Client: The target is the YugN-like family protein from Bacillales.
Target sequence: MKFEQFGIENKEMKFGLLETIMAHHRFVREGQWDYERAMYDMKYEKQSTGEVFYLRIPVYAIQGEIEDRQAVVRMLTPLLGKHYYPHGVEYDEEFPPEIVKDCERRLTALLETLEK
Starting minibinder, the first template: GEPVYRLVIEYSPNFIIKTKKFKSYEEMFEYVRKLLREAREKGDKIFVNFKKDEDGNVSEVRIKIKDKNGKSLYLTLYVGMSKEEVLKLLNQ

Folding the sequences together gives this model.
């Protein structure tokens, strides 16, 4: 599912500042294999079922390259997906209401930081 | 239910995300090989990276195709096989 209502899409900032903000909000960036984009993930694991979900925030460089703290980056629409190992991540289904509510709470807190 | 194999396609700089679903690895890899052949014929730059799971199997094949105009196509193939098997399928 997409989280379009949180005003995160199209936020622009220096990569160094973004890294600090996202780490504070407990998002994890995967190791970089290209310099044009990054993905920030929050993993949800349901202990009772073993189901795995990702709240994902894609980011791309509009000036410079990812990993350079002076690069300028743009945030894209946050996504929630369910991981079906080894069959990939599904974004087009209904998700547990408690996970959706937690995603919304985290994105609200993130937006408050981004607007400071 | 029926097995579903996912290829995620991303277009830069506009970042349009599209998931393409296949009934088999064979169909997914055939589609990807077609894209790679077309990219090579156009002189596009192709970059390949592999993400491994805890068992040492490849869980994701990550492909970036960059054209001479600076536009990128990102492919993520979700798999669960050895690197040797992935390379064999990519090179058919």
């Amino acid at each position: 599912m997409k989280f379009e209502q949180f005003g995160i899409e199209n936020k622009e900032m220096k990569f160094g500042l973004l890294e600090t903000i996202m780490a504070h909000h407990r998002f994890v960036r995967e190791g970089q294999w290209d310099y044009e984009r990054a993905m920030y993930d929050m993993k949800y694991e349901k202990q009772s079922t073993g189901e795995v979900f990702y709240l994902r925030i894609p980011v791309y460089a509009i000036q410079g390259e990812i990993e350079d703290r002076q690069a300028v980056v743009r945030m894209l629409t946050p996504l929630l997906g369910k991981h079906y190992y080894p069959h990939g991540v599904e974004y087009d289904e209904e998700f547990p209401p408690e996970i959706v509510k937690d995603c919304e709470r985290r994105l609200t807190a993130l937006l408050e930081t981004l607007e400071k | 239910g029926e097995p579903v194999y996912r290829l995620v396609i991303e277009y830069s700089p506009n970042f349009i995300i599209k998931t393409k679903k296949f009934k088999s690895y064979e169909e997914m890899f055939e589609y990807v090989r077609k894209l790679l052949r077309e990219a090579r014929e156009k002189g596009d730059k192709i970059f390949v990276n592999f993400k491994k799971d805890e068992d040492g199997n490849v869980s994701e094949v990550r492909i970036k195709i960059k054209d001479k105009n600076g536009k990128s196509l990102y492919l993520t193939l979700y798999v669960g096989m050895s690197k040797e098997e992935v390379l064999k399928l990519l090179n058919q």
Everything said here about binding comes from computed structures and computed rankings, not from laboratory measurements. The first variant is Lys21 to Asp, in the binder's strand 2. What does Lys21 do, and how does the substitution fare?

Consultant: In the template, Lys21 forms a salt bridge with the target's Glu90. The substitution is disfavored by the calculation, so the template stays as it is. The model no longer settles on a reliable placement for the binder, so no new contacts can be read. A likely reason is charge: aspartate is negative, like Glu90, and would replace an attraction with a repulsion.

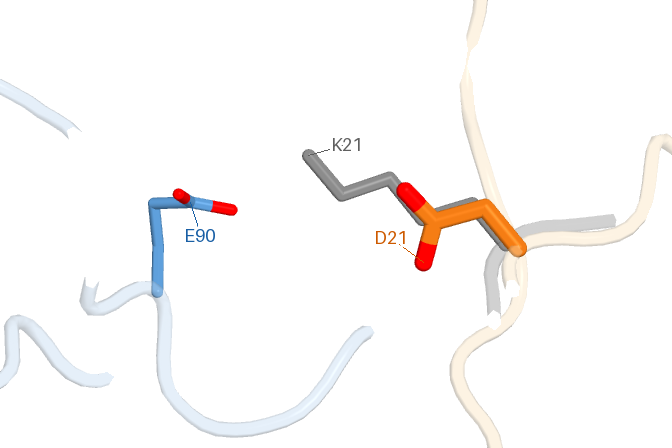
Close-up of Lys21 to Asp, with the old side chain in gray, the new one in orange and the target's Glu90 in blue. Only one of the repeated predictions is pictured each time, with dashes for its possible hydrogen bonds; the text follows the consensus of the predictions, so the two can differ.

Client: Next is Arg6 to Lys, in strand 1. The positive charge is kept. What does Arg6 touch?

Consultant: Its side chain hydrogen-bonds to the backbone of the target's His87, lies against His87 and Gly88, and forms a salt bridge with Glu90. The variant comes out behind in the prediction, and the template is unchanged. Again the binder has no trustworthy placement, so the contacts of Lys6 are unknown. Charge alone seems not to be enough here. Arginine can make several hydrogen bonds at once, and lysine's single amine may not replace them all.

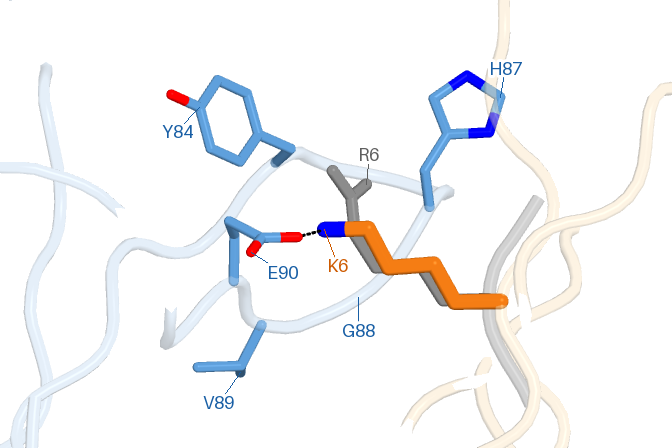
Close-up of Arg6 to Lys, with the target's Tyr84, His87, Gly88, Val89 and Glu90.

Client: Then Gly80 to Leu, in a loop of the binder.

Consultant: Gly80 has no side chain and only grazes the target's Tyr85 and Pro86. With leucine there, predicted binding is stronger, and this variant becomes the template. Leu80 rests firmly against Tyr85 and Pro86, probably because it offers them a nonpolar surface that glycine lacks. Elsewhere in the binder, Lys64 gains a salt bridge with the target's Asp34, Tyr74 a hydrogen bond to Asp34, and Tyr78 a contact with His87.

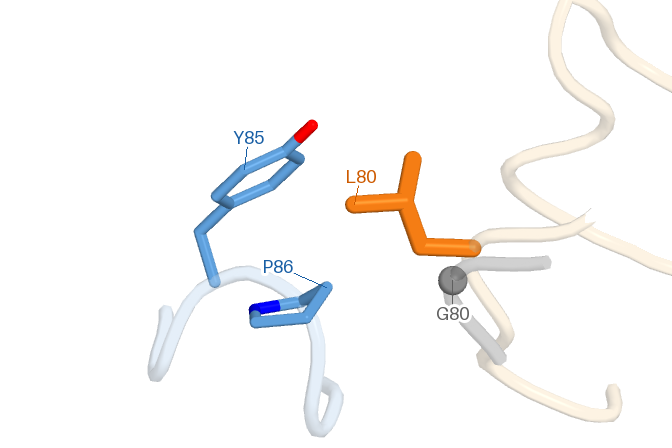
Close-up of Gly80 to Leu, with the target's Tyr85 and Pro86.

Client: Staying at that position, what about Leu80 to Arg? Leucine now covers Tyr85 and Pro86.

Consultant: The calculation puts this variant level with the template, which is kept. Arg80 still lies against both target residues and adds a hydrogen bond to Tyr85, while the binder's Tyr78 loses its contact with His87. The gain and the loss may offset each other.

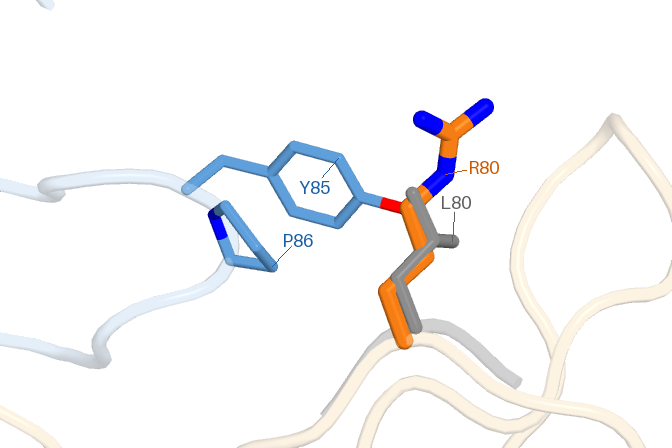
Close-up of Leu80 to Arg, with the target's Tyr85 and Pro86.

Client: Now Lys66 to Gln, in strand 4.

Consultant: Lys66 forms a salt bridge with the target's Glu36. Replacing it is expected to leave affinity about where it was, so the template stands. Gln66, which carries no charge, only brushes Glu36. Binder residues Lys64 and Tyr74 also lose their polar contacts with Asp34, though Asn49 gains a hydrogen bond to the backbone of the target's Trp33. This one salt bridge seems dispensable in the prediction.

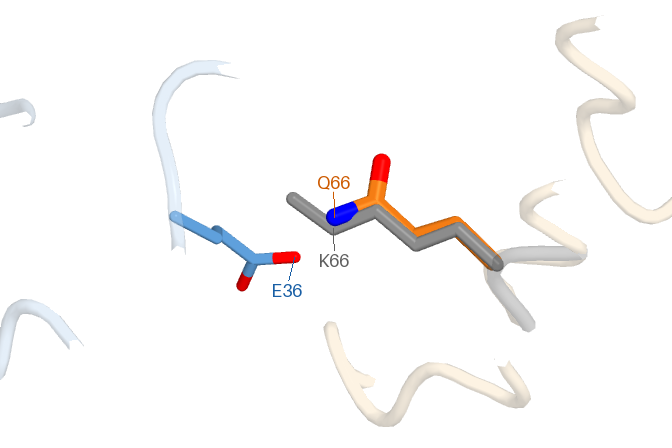
Close-up of Lys66 to Gln, with the target's Glu36.

Client: Tyr78 to Phe, in strand 5, removes only a hydroxyl. What is at stake?

Consultant: Tyr78 lies against the target's His87, Gly88 and Val89. The variant is predicted to neither stabilize nor destabilize the complex appreciably, and the template is retained. Phe78 keeps His87 and Gly88 but not Val89, and the polar contacts of Lys64 and Tyr74 with Asp34 disappear. The aromatic ring, common to both residues, probably does most of the work at this position.

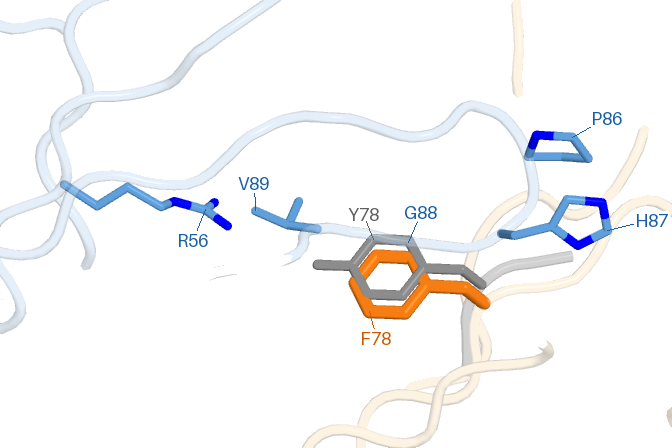
Close-up of Tyr78 to Phe, with the target's Arg56, Pro86, His87, Gly88 and Val89.

Client: Asp53 to Ser, in strand 3?

Consultant: In the current template, Asp53 makes only a light contact with the target's Tyr85. The substitution makes no real difference to predicted binding, and the template carries on. Ser53 has no lasting contact with the target, and the binder's Ser72 loses its hydrogen bond to Glu36. With so little contact to begin with, position 53 probably has little to lose.

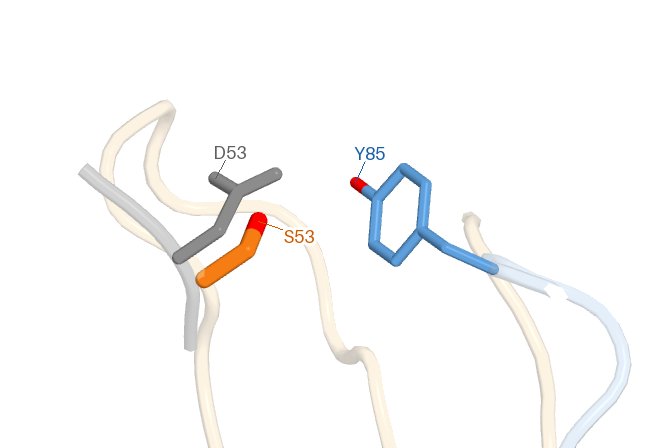
Close-up of Asp53 to Ser, with the target's Tyr85.

Client: Pro13 to Thr, in the loop after strand 1?

Consultant: Pro13 has no lasting contact with the target. The calculation neither favors nor disfavors threonine, so the template remains. Thr13 makes no lasting contact either, which fits the flat result. The one change noted is distant: the binder's Glu60 no longer sits close to the target's Glu30, a residue of like charge.

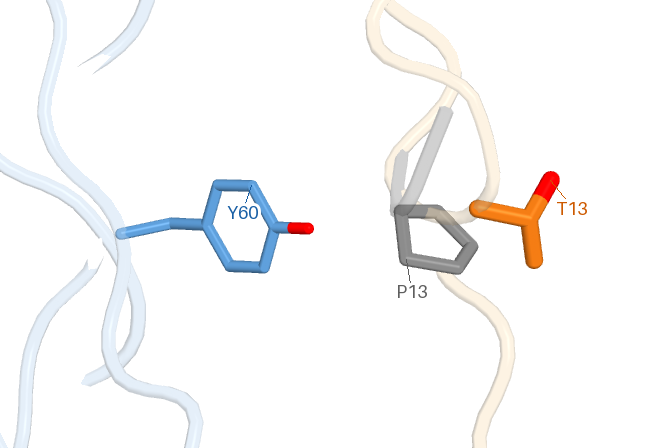
Close-up of Pro13 to Thr, with the target's Tyr60.

Client: Arg62 to Met, in strand 4, gives up a positive charge. What does the arginine hold?

Consultant: It pairs with the target's Glu30 in a salt bridge and lies against Trp33. The variant and the template come out even in the prediction, and the template is kept. Met62 loses the salt bridge but stays against Trp33, while Tyr74 loses its contacts with Asp34. The surviving contact with Trp33 may be what preserves the ranking.

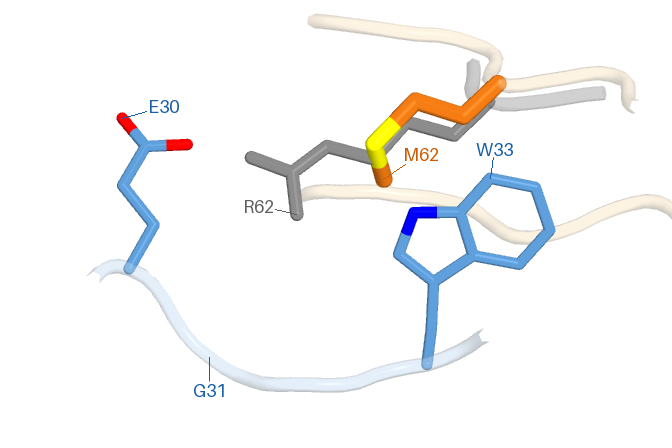
Close-up of Arg62 to Met, with the target's Glu30, Gly31 and Trp33.

Client: Glu10 to Leu, in strand 1, trades an acid for a nonpolar residue.

Consultant: Glu10 lies against the target's Arg37 and forms a salt bridge with it. Here the complex is predicted to be strongly destabilized, and the template is not replaced. No dependable placement of the binder emerges, so Leu10 has no contacts to describe. Leucine has no charge with which to answer Arg37, which is the likely problem.

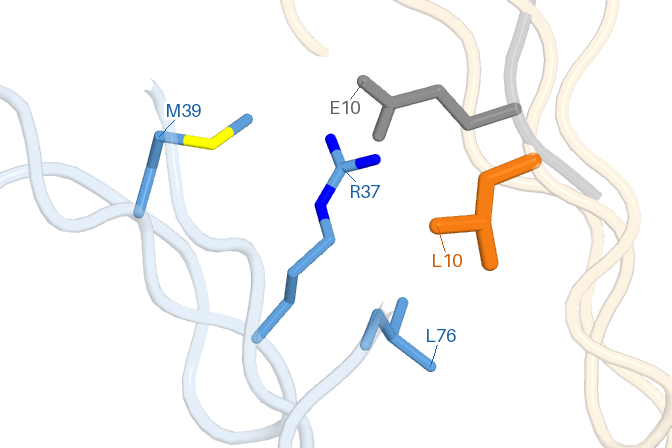
Close-up of Glu10 to Leu, with the target's Arg37, Met39 and Leu76.

Client: Pro3 to Ser, near the binder's start?

Consultant: Pro3 has no lasting contact with the target. Affinity is expected to stay much the same with serine, and the template holds. Ser3 just reaches His87, while Tyr74 loses its hydrogen bond to Glu36. A contact that slight probably counts for little.

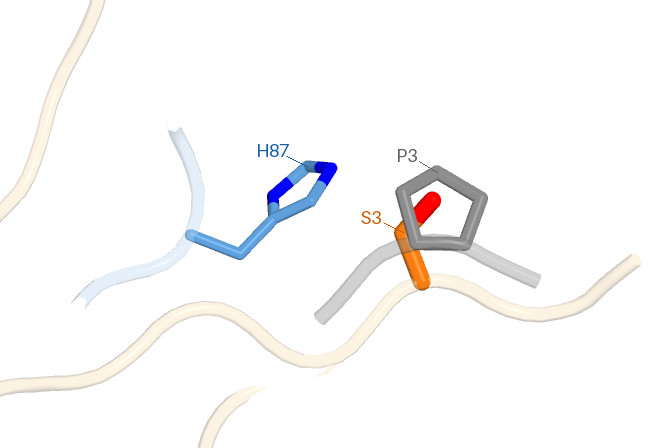
Close-up of Pro3 to Ser, with the target's His87.

Client: Back to position 62, this time Arg62 to Lys. The arginine still pairs with Glu30 and touches Trp33.

Consultant: This substitution is also neutral in the calculation, leaving the template in place. Lys62 keeps both the salt bridge with Glu30 and the contact with Trp33, as its matching charge would suggest. Only Tyr74's contact with Asp34 is lost.

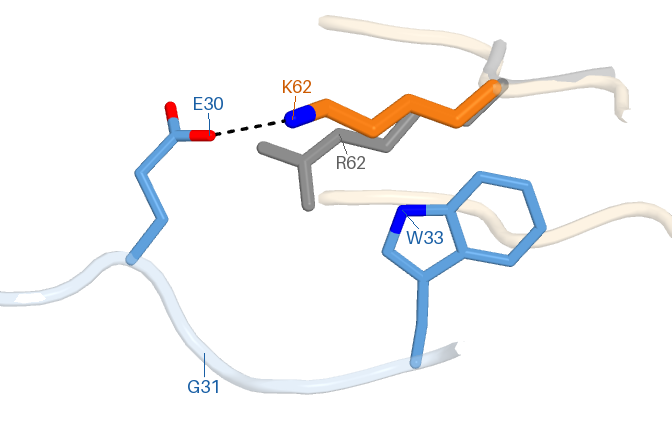
Close-up of Arg62 to Lys, with the target's Glu30, Gly31 and Trp33.

Client: Phe47 to Leu, in strand 3?

Consultant: Phe47 makes slight contact with the target's Trp33. The variant is favored by the calculation and becomes the new template. Leu47 touches Trp33 and Asp34, both lightly. Meanwhile Lys51 loses its salt bridge with Glu30, Ser72 loses its hydrogen bond to Glu36, and Glu60 moves away from Glu30. On balance, the contacts don't explain the improvement.

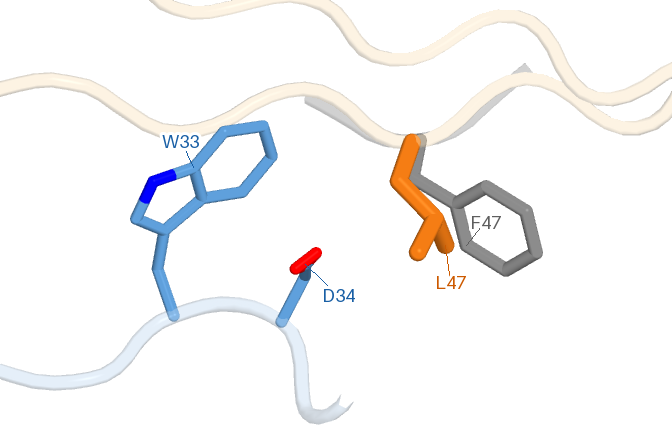
Close-up of Phe47 to Leu, with the target's Trp33 and Asp34.

Client: Ile16 to Leu, in the loop after strand 1, swaps one nonpolar residue for another of the same size.

Consultant: Ile16 has no lasting contact with the target in this template. Predicted binding is weaker with leucine, so the template is unchanged. Leu16 makes no lasting contact either. Lys51, Ser72 and Tyr78 gain contacts with Glu30, Glu36 and His87, while Glu10 keeps less of its contact with Arg37. That tally gives no clear reason for the drop.

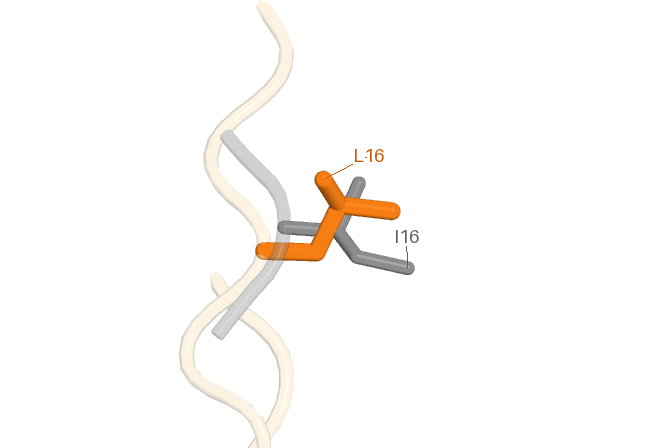
Close-up of Ile16 to Leu, with no target residue near enough to be drawn.

Client: And its neighbor, Ile17 to Pro?

Consultant: Ile17 lies against the target's Tyr91. The substitution is expected to enhance affinity by a wide margin, and the variant becomes the template. Pro17 touches Leu79 as well as Tyr91. Nearby, Ile16 now reaches Lys2 and Phe15 lies against Arg37, though Phe15 loses Pro58 and Ser12 loses Tyr60. Val4 also gains His87. Proline is rigid, so it may hold the loop in a shape that suits the target.

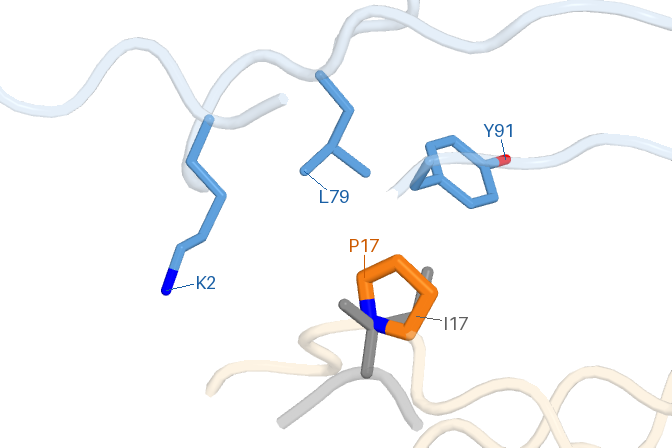
Close-up of Ile17 to Pro, with the target's Lys2, Leu79 and Tyr91.

Client: Lys64 to Arg, in strand 4?

Consultant: Lys64 lies against Trp33 and Asp34 and forms salt bridges with Asp34 and Glu36. The two versions are predicted to bind about equally well, and the template stays. Arg64 makes the same contacts, as one positive residue replacing another plausibly would.

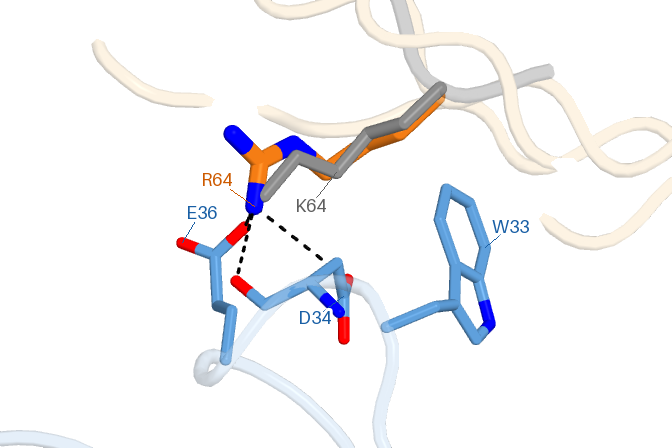
Close-up of Lys64 to Arg, with the target's Trp33, Asp34 and Glu36.

Client: Which design leads overall, then?

Consultant: The template with Gly80 to Leu, Phe47 to Leu and Ile17 to Pro. It comes out far ahead of the starting design in the prediction.
Final sequence: GEPVYRLVIEYSPNFIPKTKKFKSYEEMFEYVRKLLREAREKGDKILVNFKKDEDGNVSEVRIKIKDKNGKSLYLTLYVLMSKEEVLKLLNQ

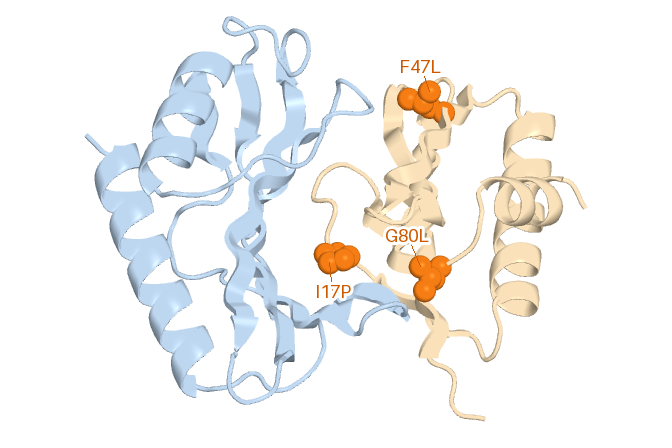
The whole final complex, with the target in pale blue, the binder in pale orange and the side chains that differ from the start as orange spheres.

Client: What does this target want from a binder?

Consultant: The predictions favor charges that answer the target's own. Position 10 needs an acid for Arg37, and position 6 favors arginine over lysine beside His87 and Glu90. Position 21 should not turn negative, although Lys21 has no steady contact in the final model. Facing Glu30, Trp33, Asp34 and Glu36, the binder has more latitude: lysine or arginine serves at 64, glutamine is tolerated at 66, and even methionine at 62.

Nonpolar and aromatic surface matters too. Leucine improves on glycine at 80, against Tyr85 and Pro86, and arginine matches that leucine. Tyrosine or phenylalanine suits 78, beside His87 and Gly88. Leucine is preferred to phenylalanine at 47, for reasons the contacts leave open. In the loop, proline at 17 is strongly favored beside Leu79 and Tyr91, and isoleucine is preferred to leucine at 16. Positions 3, 13 and 53 tolerate the changes tried. Above all, the predictions advise against losing the acid at 10, weakening the arginine at 6 or reversing the charge at 21.